Biochemist: Which surface of the target does this 63-residue minibinder cover? The target is a DUF6957 domain-containing protein from Pseudomonas.

Target sequence: MDKLKILAEMLRGPGLAMEGLDASPEEAAAQVAERFPGKPYCVVQDWVVFDLEMPDQVRDGLADMGQYPMMVVFLDMVHDTLSRYPIGGWARTAPMESFSESRFFETEDSVYVLIGPGQRRRATLSSIIRLPTGMDLIQ

Starting binder: MNLEEYSKEERFEILMELVPLVDKYMDYGPKAFIKYASEKYKKYSFMEILEMAIDLAEEFGLL

Predicted structure:
Amino acid sequence: MDKLKILAEMLRGPGLAMEGLDASPEEAAAQVAERFPGKPYCVVQDWVVFDLEMPDQVRDGLADMGQYPMMVVFLDMVHDTLSRYPIGGWARTAPMESFSESRFFETEDSVYVLIGPGQRRRATLSSIIRLPTGMDLIQ
Amino acid sequence: MNLEEYSKEERFEILMELVPLVDKYMDYGPKAFIKYASEKYKKYSFMEILEMAIDLAEEFGLL
Repeated sequence: MDKLKILAEMLRGPGLAMEGLDASPEEAAAQVAERFPGKPYCVVQDWVVFDLEMPDQVRDGLADMGQYPMMVVFLDMVHDTLSRYPIGGWARTAPMESFSESRFFETEDSVYVLIGPGQRRRATLSSIIRLPTGMDLIQ
Repeated sequence: MNLEEYSKEERFEILMELVPLVDKYMDYGPKAFIKYASEKYKKYSFMEILEMAIDLAEEFGLL
């Protein structure tokens, strides 16, 4: 019940529908590999881009590292070049370094290609970090 | 799944089945979800399961 309440808080509130890349997973992989040559990437479905509310001091710390107060949570990993996430699994990303054309969400170590329909929502950083990370998804 | 076709009692029973599925997926990943789920839920994506569970929990005032 506790996880359902956290997810409901994240997924049920003011938000906007967003269109990601309208492509097959194979086409999406080809595009991201061309756009970000040599960088690991993921293709994901059922995603939410979060604009994160956080104290100014935390936001300034991110900015010093070239990062912005945005993260993605996705509920369907389709492909991961580093095999870090199980297929069909979920995770939340590191903070954004760039986000282009509503589809290429770049973090420090990866690019997440957002395919199909998704959402854009606001959340507090504290609410997002209440979810267990997907970092244990190696197993 | 069209939840409106079920009685209120049946919808509560569905909610009680869905809550542990959400927990299994979030804690143990998609393999645990597939293993634990009844056959009638296996055709749905996790996002679909989650949205049904949230809708039902809201109906019964559990959120």

Structural biologist: It covers the target's N-terminal helix, where K3 and R12 flank the hydrophobic L4, L7, A8 and L11, and a neighbouring patch that includes D46, L75 and the loop from P86 to W90. All structures and binding changes here are computed predictions, not observations.

Biochemist: The first step is D23N, in the binder's first helix, where D23 only grazes target M1 and K3. Does it raise, lower or preserve binding?

Structural biologist: It lowers predicted binding sharply. The complex cannot be modelled with confidence, so the reason is uncertain, though the negative charge may matter near target K3.

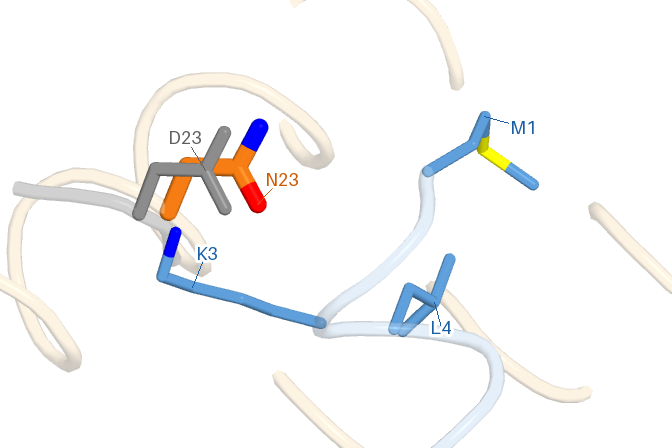
Binder change D23N near target M1, K3 and L4, with the old side chain gray, the new one orange and target residues blue. The close-ups each come from a single predicted structure, whose polar contacts are dashed; only those that persist from model to model count as bonds in the text.

Biochemist: Binder I54, in the third helix, rests against target A8 and R12. How would binding shift with I54Y?

Structural biologist: It is predicted to weaken greatly. No reliable placement emerges, but a tyrosine ring may be too bulky this close to the target helix.

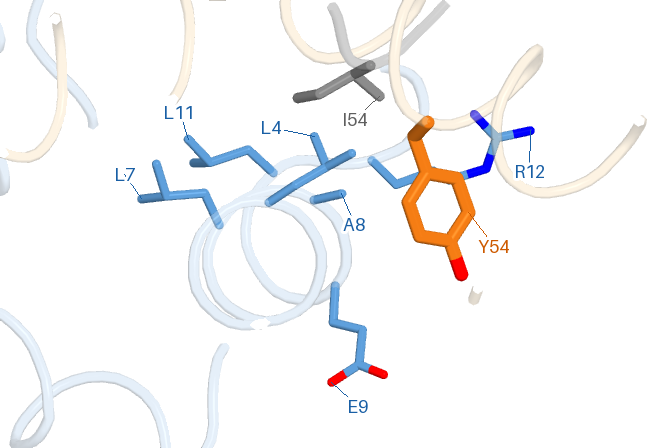
Binder change I54Y with target L4, L7, A8, L11 and R12.

Biochemist: Binder Y25, in the first helix, hydrogen-bonds to the backbone of target L75, G88 and W90 and lies against G89 and W90. What is the expected outcome of Y25I?

Structural biologist: Much diminished binding is expected, and the new contacts are uncertain. Isoleucine has neither the ring nor the hydroxyl, so losing either could be responsible.

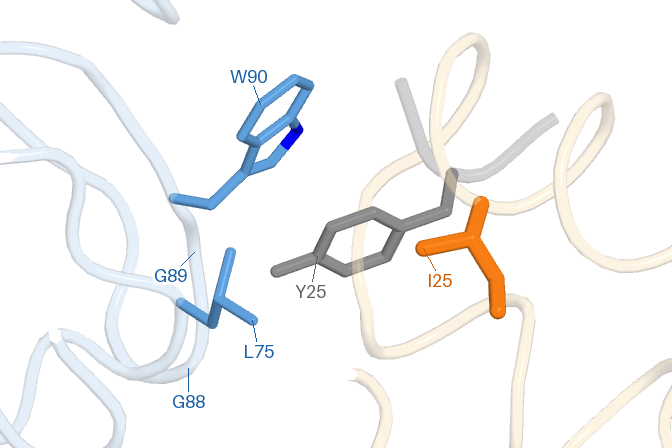
Binder change Y25I with target L75, G88, G89 and W90.

Biochemist: Does Y25F, which keeps a ring for that same target loop, improve binding?

Structural biologist: No, predicted binding is far worse, again without a trustworthy structure. Only the hydroxyl is removed, which suggests that its hydrogen bonding to the target backbone is important.

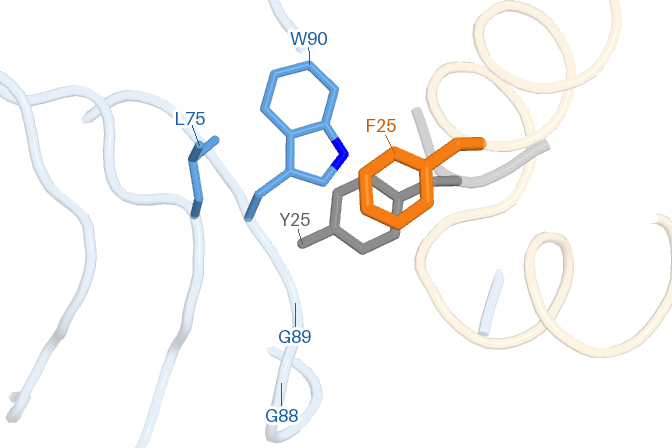
Binder change Y25F with target L75, G88, G89 and W90.

Biochemist: The binder's last residue, L63, sits in a loop against target K5 and A8. Does L63V raise, lower or preserve binding?

Structural biologist: It lowers it considerably in the prediction. Valine meets the same residues, so the contacts don't explain the loss. Its shorter, beta-branched shape may fit less well.

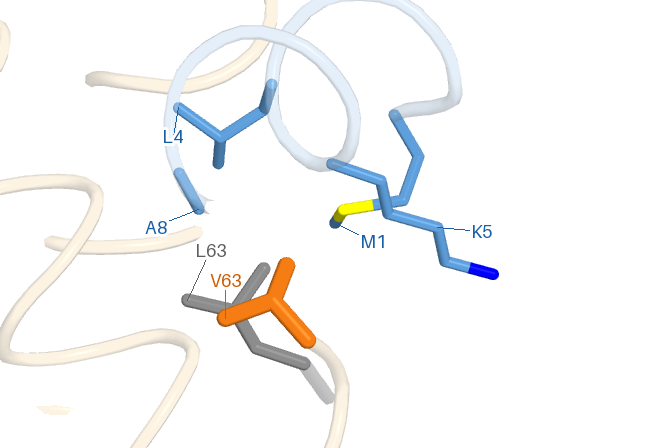
Binder change L63V with target M1, L4, K5 and A8.

Biochemist: Binder E51, in the third helix, has a backbone hydrogen bond with target R12. How would binding shift with E51N?

Structural biologist: It is predicted to strengthen, and E51N is carried forward in the running best. Asparagine keeps the backbone bond and adds a side-chain hydrogen bond to R12, which probably explains the gain. Glutamate looks like the natural partner for arginine, but it forms no salt bridge here, whereas binder D55 and E58 do.

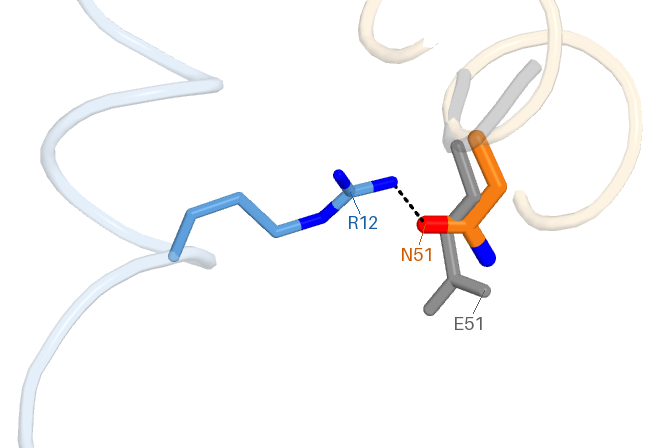
Binder change E51N with target R12.

Biochemist: On that background, what is the expected outcome of I54A, which trims the binder side chain lying against target A8 and R12?

Structural biologist: Greatly diminished binding is predicted. Alanine still touches R12 but loses A8. Elsewhere, binder D23 and F46 gain contacts while Y25 loses hydrogen bonds. Since tyrosine also fares badly, the site seems to need a medium-sized hydrophobic group.

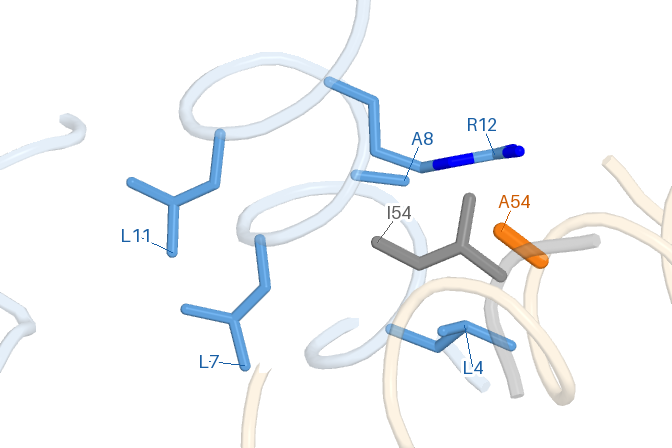
Binder change I54A with target L4, L7, A8, L11 and R12.

Biochemist: Binder M47, also in the third helix, contacts target D46 and L75. Does M47R improve binding?

Structural biologist: No, it makes modelled binding much worse. Arginine forms a salt bridge with D46 and still meets L75, but binder Y25 loses its hold on target G89, and binder F46 parts from L75. The charge pair apparently fails to repay the disturbance nearby.

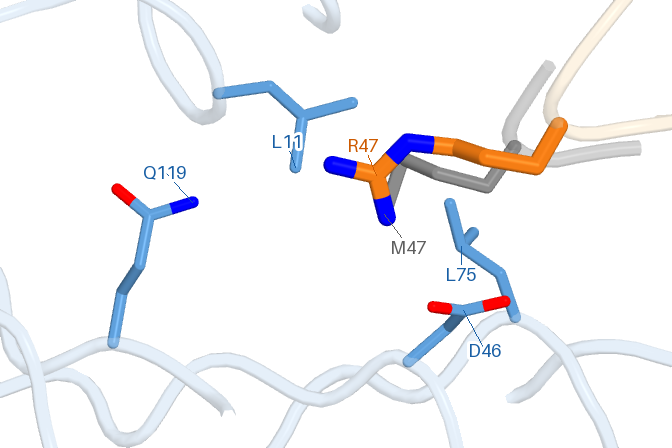
Binder change M47R with target L11, D46, L75 and Q119.

Biochemist: And M47K, replacing that same methionine beside target D46 and L75: does it raise, lower or preserve binding?

Structural biologist: It lowers predicted binding steeply. Lysine pairs with D46 but gives up L75, and binder Y25 loses hydrogen bonds to target L75 and G89. Both results suggest that this spot prefers nonpolar packing despite the adjacent acid.

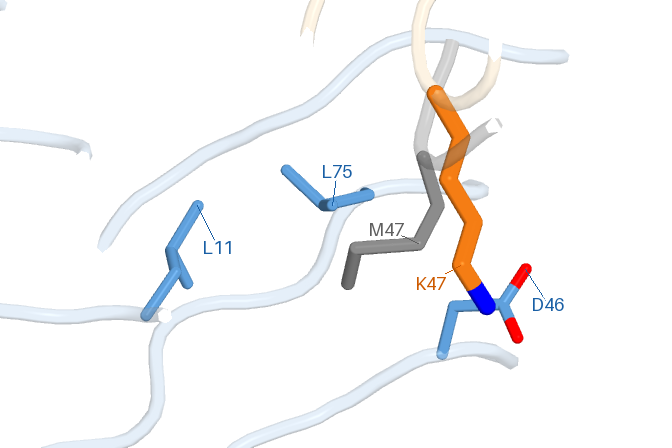
Binder change M47K with target L11, D46 and L75.

Biochemist: Binder D27, in the first helix, lies against target K3 and forms a salt bridge with it. How would binding shift with D27W?

Structural biologist: It is expected to weaken a great deal. Tryptophan still touches K3 but cannot pair with its charge. Binder D23 picks up a salt bridge to K3, which seems an inadequate substitute.

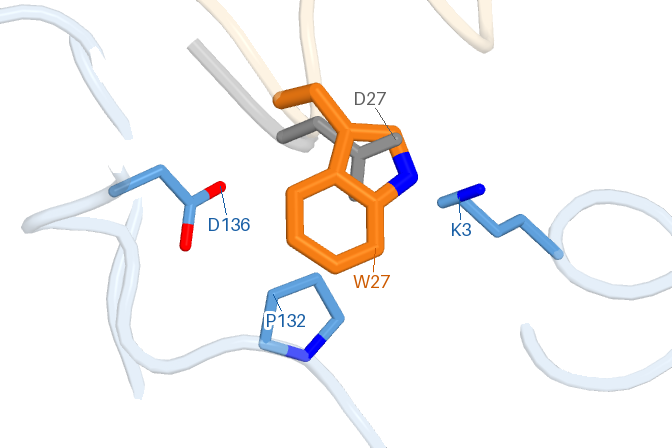
Binder change D27W with target K3, P132 and D136.

Biochemist: Next door, binder M26 contacts target K3, L7 and W90, with a backbone hydrogen bond to W90. What is the expected outcome of M26W?

Structural biologist: Improved binding is predicted, so M26W joins E51N in the running best. Tryptophan retains the packing partners and also reaches target I6, L131 and P132. Binder D23, F46 and M47 gain contact with target K3, W90 and L11, respectively. Filling this broader hydrophobic patch probably outweighs losing the backbone bond and some of binder Y25's interactions.

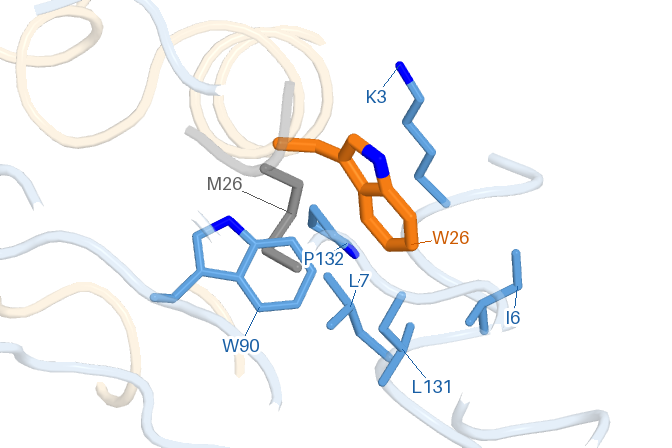
Binder change M26W with target K3, I6, L7, W90, L131 and P132.

Biochemist: Binder M47 now touches target L11 as well as D46 and L75. Does M47L improve binding?

Structural biologist: No, computed binding is worse than for the running best. Leucine keeps D46 and L75 but misses L11. Taken with the charged replacements, this suggests that methionine suits the site by being both long and nonpolar.

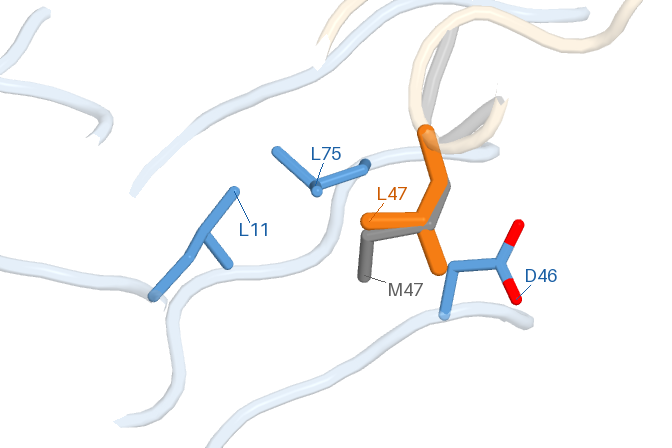
Binder change M47L with target L11, D46 and L75.

Biochemist: In the binder's second helix, K31 rests on target Q139. Does K31R raise, lower or preserve binding?

Structural biologist: It lowers it in the prediction. Arginine loses Q139 and only brushes target I138. The charge is unchanged, so the shape of the side chain may be what matters.

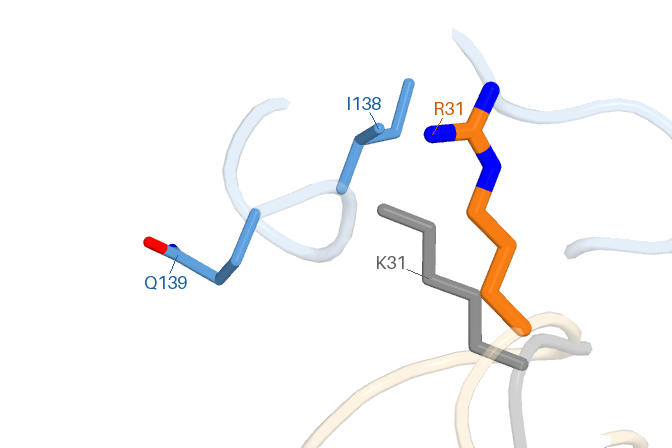
Binder change K31R with target I138 and Q139.

Biochemist: Binder V22, in the first helix, sits against target L4. How would binding shift with V22L?

Structural biologist: It is predicted to weaken severely, although leucine touches target K3 and L7 as well as L4. Binder W26 gains a backbone hydrogen bond to target W90, but binder D27 loses its salt bridge, and binder P30 trades target P86 for L75 and W90. The extra bulk may push the surrounding interface out of register.

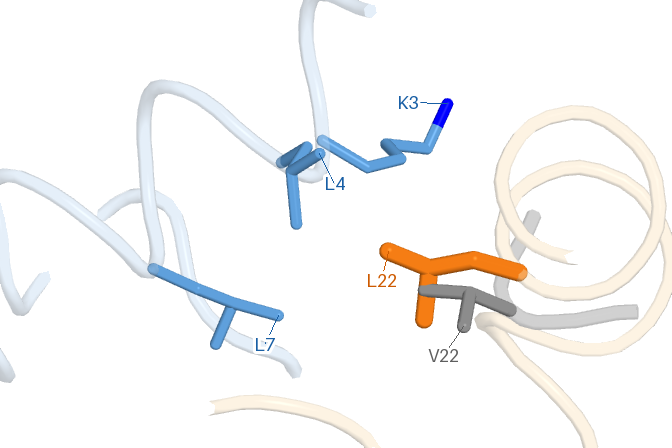
Binder change V22L with target K3, L4 and L7.

Biochemist: L62, in the binder's terminal loop, just skims target M1 and K5. What is the expected outcome of L62H?

Structural biologist: Predicted binding is about unchanged, and the running best keeps leucine. Histidine settles against M1, but that peripheral contact seems to add little.

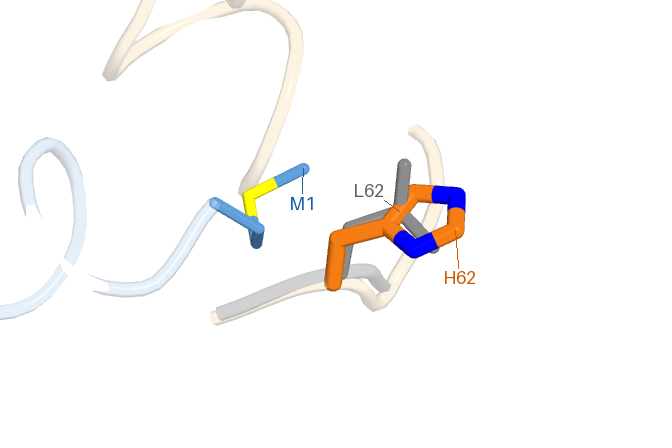
Binder change L62H with target M1.

Biochemist: Does L62N, replacing the same lightly engaged leucine, improve binding?

Structural biologist: No, it makes predicted binding far worse. Asparagine also meets target M1, while binder D23 loses contact with target K3. These contacts don't readily explain so large a difference from histidine; perhaps the loop needs a larger side chain.

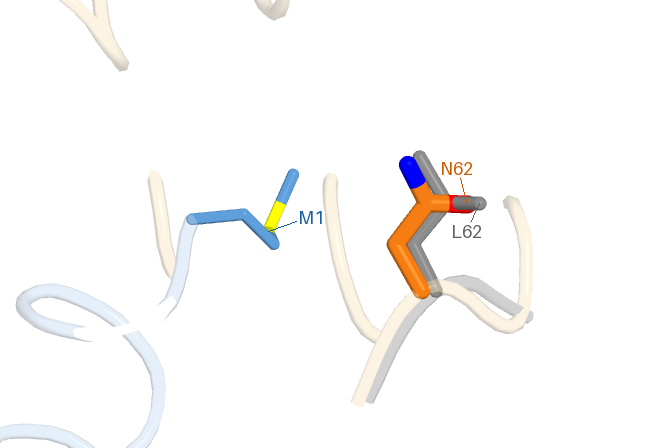
Binder change L62N with target M1.

Biochemist: Binder Y28, in the first helix, makes only glancing contact with target I138. Does Y28P raise, lower or preserve binding?

Structural biologist: It lowers modelled binding drastically. Proline has no consistent contact with the target. Binder I54 and L62 gain contacts, but D23, P30 and F46 lose theirs with target K3, G88 and L75, respectively. Proline lacks a backbone amide hydrogen and may distort the helix that positions binder Y25, W26 and D27.

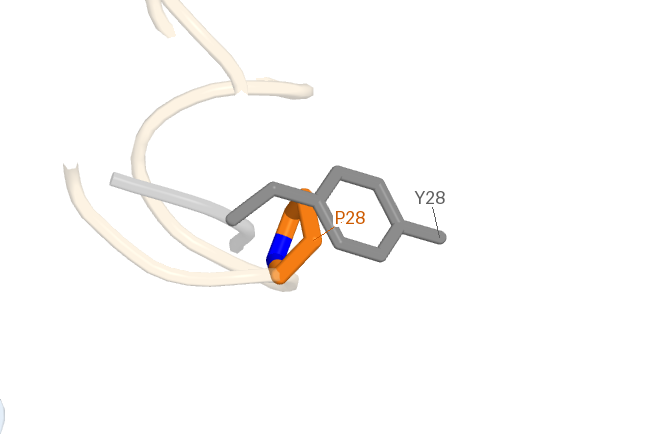
Binder change Y28P, with no target residue close enough to be drawn.

Biochemist: Which design is best across these steps?

Structural biologist: The one carrying E51N and M26W, which has a confidently modelled interface and is predicted to bind far better than the start.

Final binder: MNLEEYSKEERFEILMELVPLVDKYWDYGPKAFIKYASEKYKKYSFMEILNMAIDLAEEFGLL

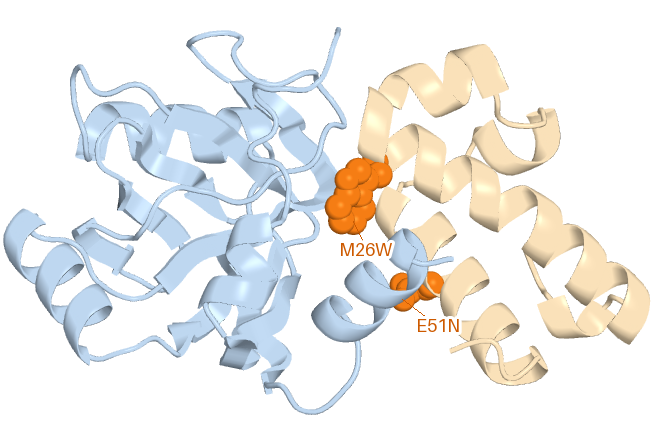
The whole final complex, with the target pale blue, the binder pale orange and the side chains from M26W and E51N as orange spheres.

Biochemist: So what does this target want from a binder?

Structural biologist: On the binder's first helix, the predictions favor tryptophan at 26 to span the target's hydrophobic patch from I6 and L7 to W90, L131 and P132. They favor tyrosine at 25, hydroxyl included, for the target backbone around G88, a compact valine at 22 against target L4, and aspartates at 23 and 27 near target K3.

On the third helix, they favor a long, nonpolar methionine at 47, a medium-sized isoleucine at 54, and asparagine at 51 to hydrogen-bond with target R12 beside the salt bridges from binder D55 and E58. At the binder's edges, they favor lysine at 31 and leucine at 63, while 62 tolerates histidine but not asparagine.

They argue against proline at 28, positive charge at 47, and extra bulk at 22 or 54. A new salt bridge or wider contact can come with weaker predicted binding, so each has to be weighed against what the rest of the interface gives up.